Target: Sel1 repeat family protein, from Telluria group
Target sequence: MDSAQILAKARLALDLGDIAEASQLLGPLVEHADPEALFLFSTFSMPDAESVAQFEERSLRLLEKSAELGYAPALYALGVCYDLGDLVRQDEFKAAHFFECAAKLGYPKAKYEHGRNLYYGSHGDHKKSQLGWQLIQDAANEQVEGAMEFIRNSAPPHHI
Starting binder, a 64-residue minibinder: MEPKKLLEALKIYKDDKDIARILAVKLFSKLGINREEVLEAAKKDKEPIKEKIIEILEKEVAKQ

Predicted complex (target, then binder):
């Protein structure tokens, strides 16, 4: 079974709540620093083997490693951590940085976050405002729920 | 993070399976509730499983 098939089975196991199967499938790929496997392994705890504090430390370490390897979902997840102050001290500027990095890699949810930052932070700069709007539209076309709602509830920067 | 804040975050990110899983794990732990029991209860409804999980967690947070 190739790594893509293993990763698909691991995602299915996680959807079904089968942590033991997900852990067994992902283990060898984590040992080989597969970026998606590192990310997936960061998303679940093993309560028989670790405390909540141990999970949080491991989760952050694995997210950082996956993000360092350029995995866009991990960059997005770090952005969320800094936005919420989850696992780390809250820092809106670091959150914006990670969302921008993930958006530049094409991650739709990050396009929405980065697009909002540009749209609201444009300060009359029409290029920034238009880029922000375009990113939000791209995210909406890729079915990001917040982006679809944003487009429904907002006027484009130059619609008239 | 406090259970109420975790629940609010979970509602914001519920459509991201991976983020929602991270947040739910912490919320289960902080509320002292059994993950398997919540998953089984959520599977019995025709609603999306994550919406039912959030409903159950709302009730548990309210008991705090």

Both the structures and the binding outcomes below were computed, the outcomes from predicted interface scores, and nothing here has been measured.

## Mutant 1: V25T

If we introduce V25T into the starting binder, what we will see is tighter predicted binding. The mutant became the reference.

Position 25 is on the binder's helix 2. V25 had packed on the target's F55. T25 kept that contact and added one with the target's S45, while the neighboring binder residue K26 also came to rest against F55. Threonine is close to valine in size but carries a hydroxyl, which probably suited a spot where an aromatic ring and a serine lie side by side.

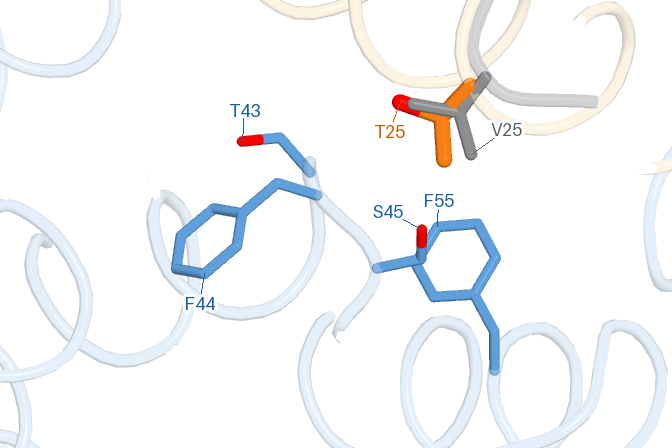
Close-up of V25T, with the old side chain in gray, the new one in orange and the target's T43, F44, S45 and F55 in blue. These views use one predicted model apiece and draw its polar contacts as dashes; only those that persist from model to model count as bonds in the text.

## Mutant 2: D16N

For D16N, the model expected binding to hold. The reference stayed as it was, with T25 and D16.

D16 is in the loop between the binder's helices 1 and 2, where it packed on the target's K109 and formed a salt bridge with it. N16 gave up the charge pair and hydrogen-bonded to the target's Y107 instead. The binder's D15, next door, moved close to the target's E145, which has the same negative charge. Asparagine matches aspartate in size and stays polar, and that may have been enough here.

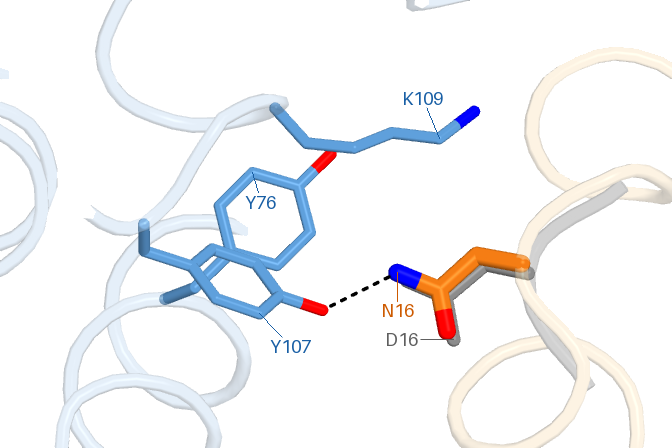
Close-up of D16N with the target's Y76, Y107 and K109.

## Mutant 3: I22R + S29L

Were the binder to take on I22R + S29L, the predicted result would be an improvement in binding. Both mutations went into the reference.

Both positions are on helix 2. I22 had only packed on the target's T43. R22 packed on T43, F55 and L63, hydrogen-bonded to S42 and S59, and shared a backbone-to-backbone hydrogen bond with T43. S29 had packed on V52, and L29 covered both V52 and F55. There were small costs: T25 lost its contact with S45, D15 again sat near E145, and the binder's I19 moved from A77 to Y76. A long polar side chain among serines and a greasy one against V52 and F55 both look like sensible matches, but the two were only tried together, so their shares can't be separated.

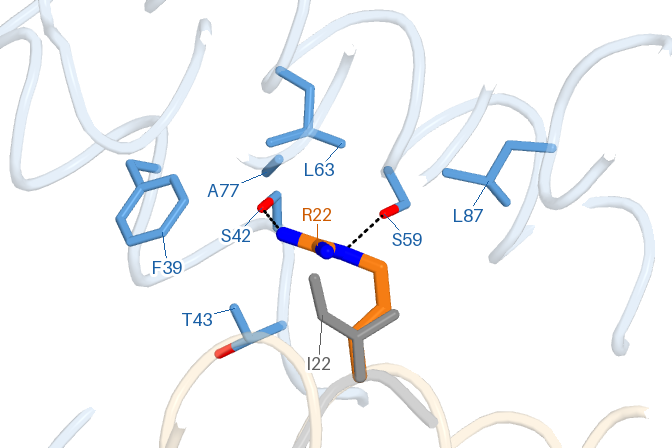
Close-up of I22R with the target's F39, S42, T43, S59, L63, A77 and L87.

## Mutant 4: M1I + D16N

If we introduce M1I + D16N, what we will see is steady binding, according to the model. Neither mutation was kept.

M1, at the binder's start, had packed on the target's L84 and D86; I1 reached only D86. At position 16, the salt bridge with K109 was lost again, and this time N16 made only slight contact with Y76, Y107 and K109. The binder's Y13 also let go of L84. Several contacts thinned out without a predicted penalty, and the contacts alone don't explain why.

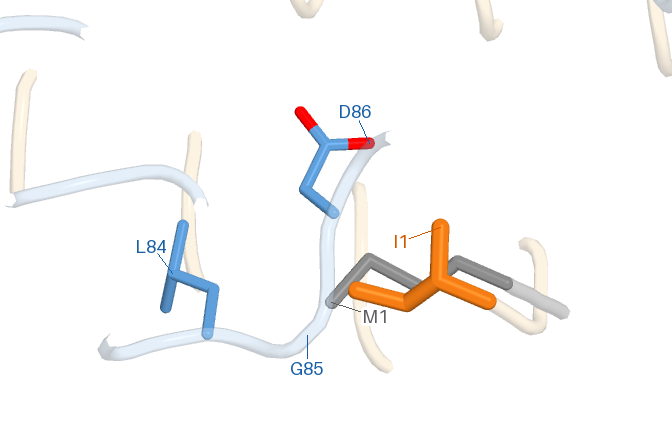
Close-up of M1I with the target's L84, G85 and D86.

## Mutant 5: D15N

For D15N, the model expected binding to stay level, so the reference kept D15.

D15 is in the same loop as D16, and its negative charge lay close to that of the target's E145. N15 removed the clash of charges and grazed E145 lightly. Elsewhere, R22 gained a salt bridge with the target's D86. Since relieving the repulsion brought no predicted gain, it was probably weak to begin with.

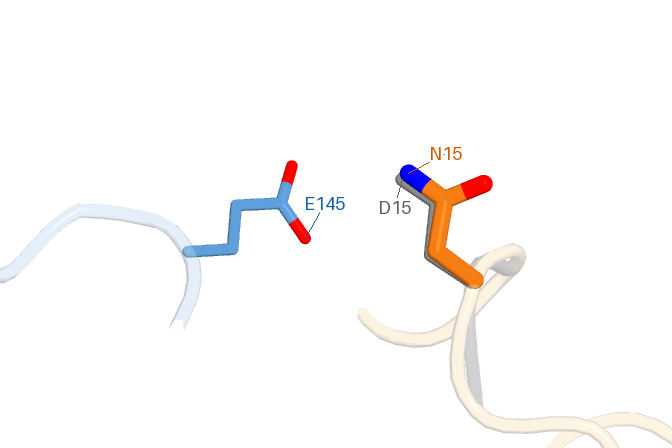
Close-up of D15N with the target's E145.

## Mutant 6: I49V

Were the binder to take on I49V, the predicted result would be no change in binding. The reference kept I49.

Position 49 is on helix 4. Neither I49 nor V49 had a steady contact with the target in these models. The mutation trims a greasy side chain slightly and keeps its character, so a flat result is unsurprising.

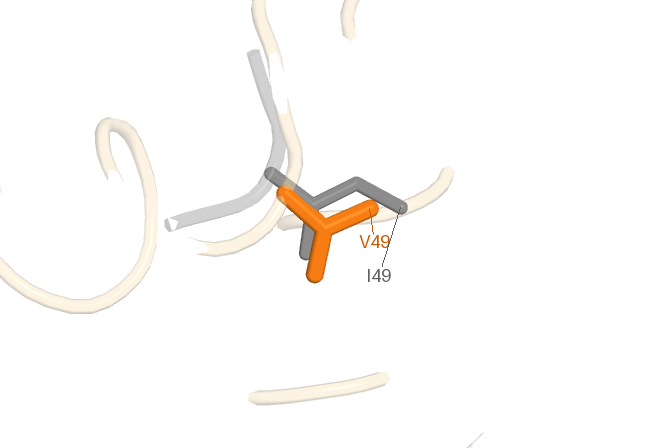
Close-up of I49V, with no target residue near enough to be drawn.

## Mutant 7: L6E + K26F

If we introduce L6E + K26F, what we will see is predicted binding much like the reference's. The pair was not carried forward.

L6, on helix 1, had only brushed the target's D86, and E6 placed a second negative charge near it. On helix 2, K26 had packed on F55, E56 and L87 while forming salt bridges with E56 and D86. F26 lost both salt bridges, kept the packing and added V52. R22 picked up a salt bridge with D86 but lost F55, and M1 and Y13 both lost L84. Aromatic packing may have paid for the missing charge pairs at position 26, though L6E clouds that reading.

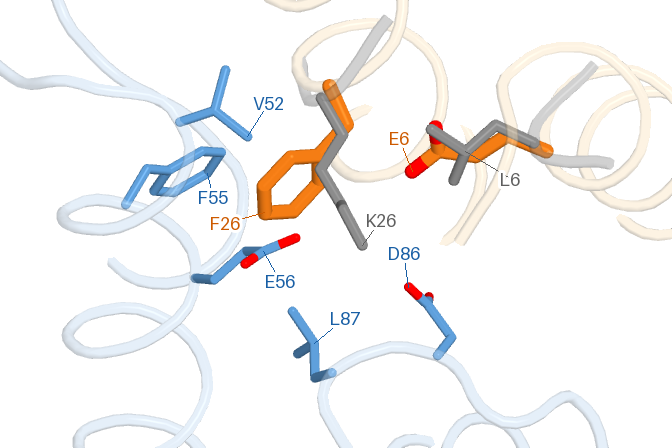
Close-up of K26F and L6E with the target's V52, F55, E56, D86 and L87.

## Mutant 8: K30S + E36D

For K30S + E36D, the model expected binding to hold, and the reference was unchanged.

K30, near the end of helix 2, had packed on the target's V52; the shorter S30 hardly reached it. E36, on helix 3, had made slight contact with the target's I19, and D36 had no steady contact. Both residues sat at the margin of the interface, which may be why shortening them mattered little.

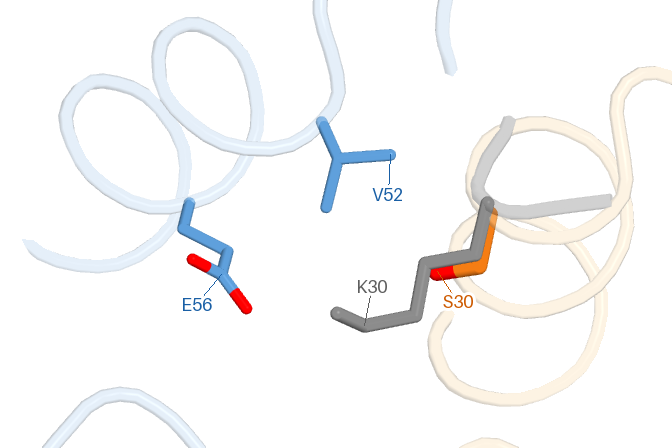
Close-up of K30S with the target's V52 and E56.

## Mutant 9: K26R

Were the binder to take on K26R, the model would foresee no real change in binding. K26 stayed in the reference.

R26 reproduced every contact of K26: packing on F55, E56 and L87, and salt bridges with E56 and D86. Around it, K30 gained a salt bridge with E56 and R22 a hydrogen bond to the backbone of S42, while R22 lost F55 and both M1 and A9 lost L84. Lysine and arginine are both long and positively charged, so they are likely interchangeable beside these two acids.

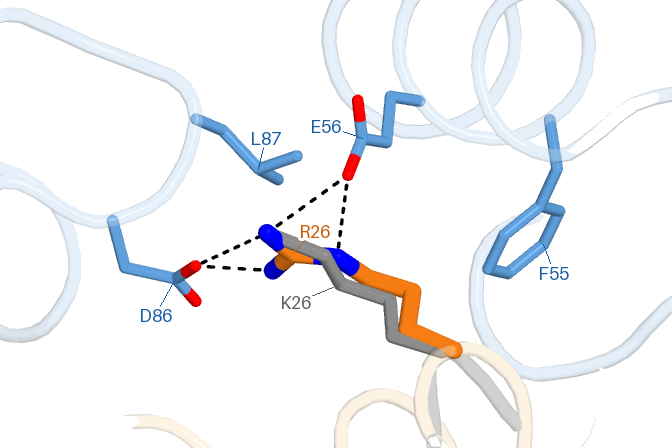
Close-up of K26R with the target's F55, E56, D86 and L87.

## Mutant 10: D18G

If we introduce D18G, what we will see is steady binding, by the model's estimate. The reference kept D18.

D18, early in helix 2, had formed a salt bridge with the target's R11 and packed on F39. G18, with no side chain to offer, lost the salt bridge and only skimmed F39 and T43. I19 regained A77, while M1 and A9 lost L84. The salt bridge with R11 therefore seems to contribute little in these predictions.

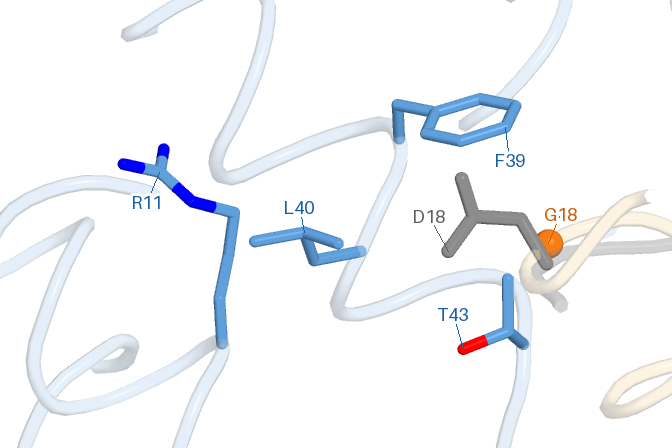
Close-up of D18G with the target's R11, F39, L40 and T43.

## Mutant 11: L10A + D18G

For L10A + D18G, the model expected binding to fall. The reference stayed in place.

The changes at position 18 were the same as before. L10, on helix 1, had no steady target contact, and neither did A10. Among the other shifts, R35 lost its hydrogen bond to the backbone of G17, R22 lost L63 and A9 lost L84, while D15 and D16 gained hydrogen bonds to K109 and Y107. Because D18G alone had held level against this same reference, the drop points to L10A. Leucine is much larger than alanine and may support the binder's own fold, but the target contacts can't confirm that.

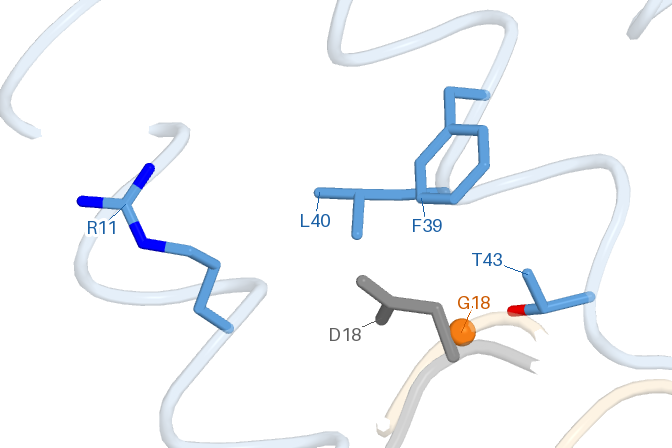
Close-up of D18G with the target's R11, F39, L40 and T43.

## Mutant 12: D18E

Were the binder to take on D18E, the predicted result would be no change in binding. D18 remained.

E18 kept the salt bridge with R11 and the packing on F39, and its longer side chain also touched L40 and T43. The extra contacts brought no predicted gain. With glycine level here too, position 18 appears tolerant.

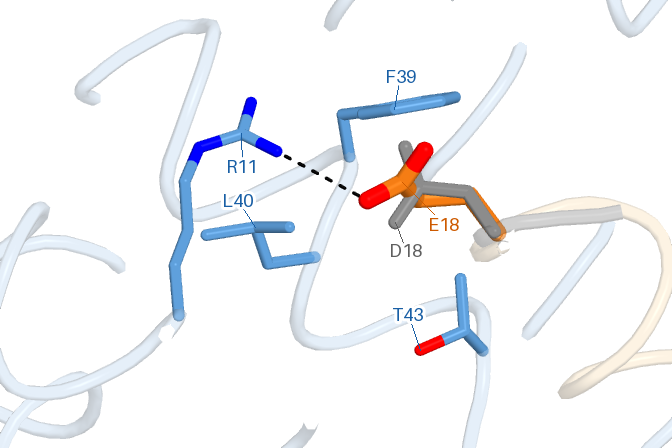
Close-up of D18E with the target's R11, F39, L40 and T43.

## Mutant 13: A9S

If we introduce A9S, what we will see is predicted binding that holds steady. The reference kept A9.

A9, on helix 1, packed on the target's L84, and S9 did the same. Serine is only slightly larger than alanine, and its hydroxyl found no target partner, so little probably changed.

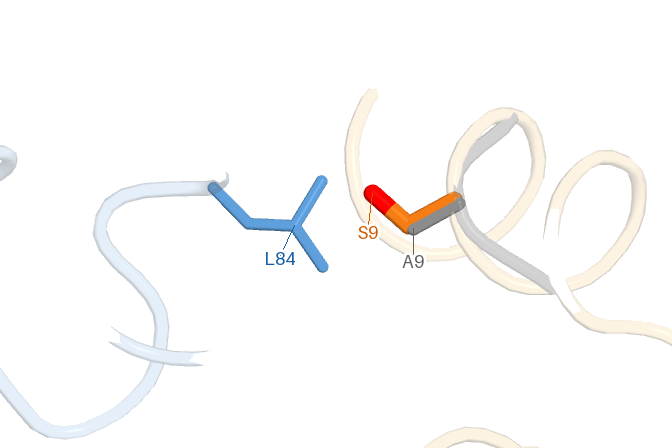
Close-up of A9S with the target's L84.

## Mutant 14: E36D + L39V

For E36D + L39V, the model expected binding to rise. Both mutations joined the reference.

Both are on helix 3. D36 touched I19 and P47 lightly, where E36 had touched only I19. L39 had grazed the target's G17, and V39 packed on it properly. T25 regained S45 and I49 gained L16, though R35 lost its hydrogen bond to the backbone of G17. A smaller greasy side chain may fit better against G17. E36D had been level alongside K30S, but neither mutation was tried alone, so the credit stays shared.

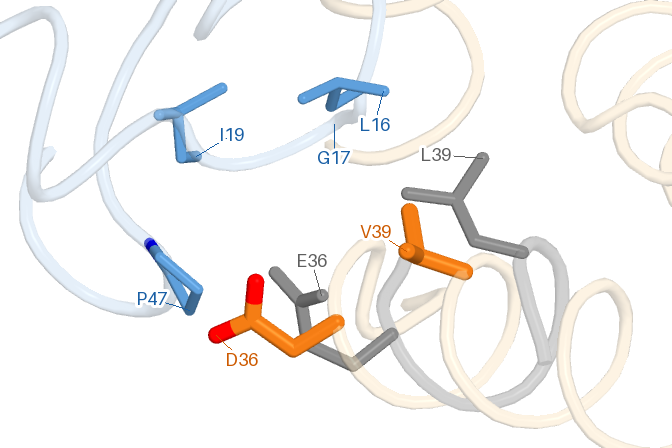
Close-up of E36D and L39V with the target's L16, G17, I19 and P47.

## Mutant 15: D16A

Were the binder to take on D16A, the predicted result would be a large loss of binding. D16 stayed.

D16 held its salt bridge with K109, and A16 barely met that lysine. Asparagine had been tolerated here twice, once with M1I, even though it also lost the salt bridge. The position therefore seems to need a polar side chain of about this size more than it needs the charge itself.

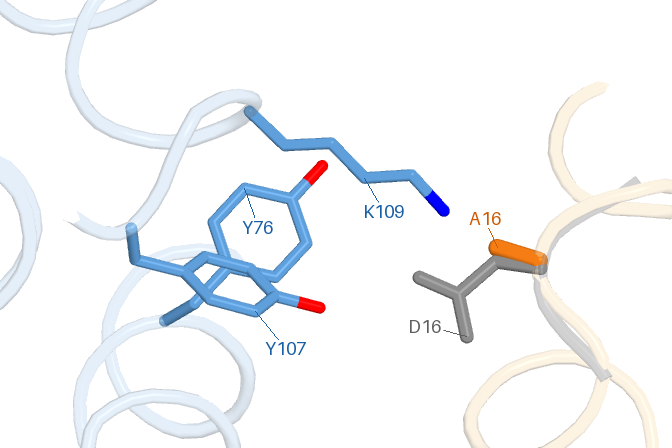
Close-up of D16A with the target's Y76, Y107 and K109.

## Mutant 16: R35F + I49V

If we introduce R35F + I49V, what we will see is looser predicted binding. The reference kept R35 and I49.

R35, on helix 3, had packed on the target's I19, and F35 packed on both I19 and G17. I49 had packed on L16, a contact V49 lost. I49V had been level earlier, but against a reference in which I49 did not touch L16, so either mutation could be behind the loss. The added aromatic contact, at least, did not make up for it.

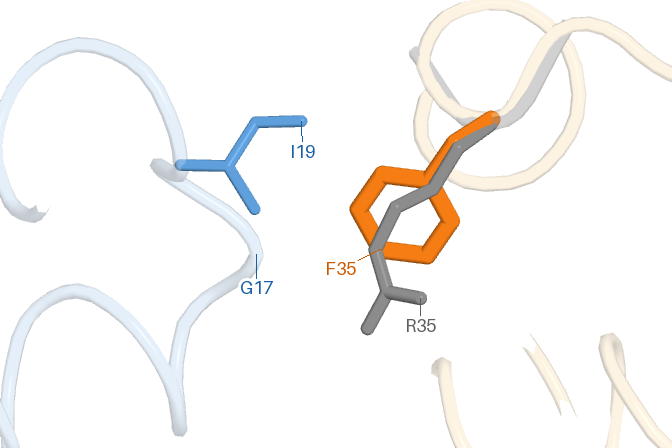
Close-up of R35F with the target's G17 and I19.

## The final binder

The last reference, and the best design overall, carries V25T, I22R, S29L, E36D and L39V. It is predicted to bind far better than the starting binder.

Final binder sequence: MEPKKLLEALKIYKDDKDIARRLATKLFLKLGINRDEVVEAAKKDKEPIKEKIIEILEKEVAKQ

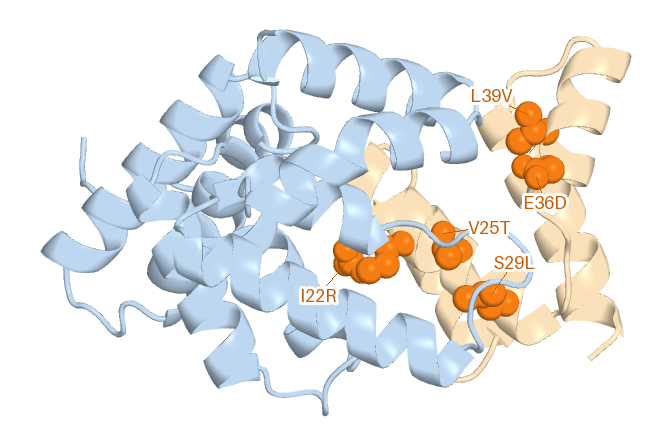
The whole final complex, with the target in pale blue, the binder in pale orange and the side chains that differ from the start as orange spheres.

## What this target wants from a binder

The predictions favor a binder whose helix 2 carries most of the interface. Position 25 suits a small side chain with a hydroxyl, next to S45 and F55. Arginine at 22, among S42, T43 and F55, and leucine at 29, against V52 and F55, are favored as a pair. At 26, lysine and arginine were equally good beside E56 and D86, and phenylalanine was level when tried with L6E.

In the loop before helix 2, position 16 calls for aspartate or asparagine near K109, and alanine is the change to avoid most clearly. On helix 3, aspartate at 36 and valine at 39 are favored together near I19, P47 and G17. Swapping R35 for phenylalanine is best avoided in combination with I49V, with the blame unresolved. L10 is worth keeping although it does not touch the target.

Positions 9, 15 and 18 accepted the changes tried there with little predicted effect, so they offer freedom rather than gains. The broader lesson is that adding contacts or removing a like charge did not reliably improve predicted binding.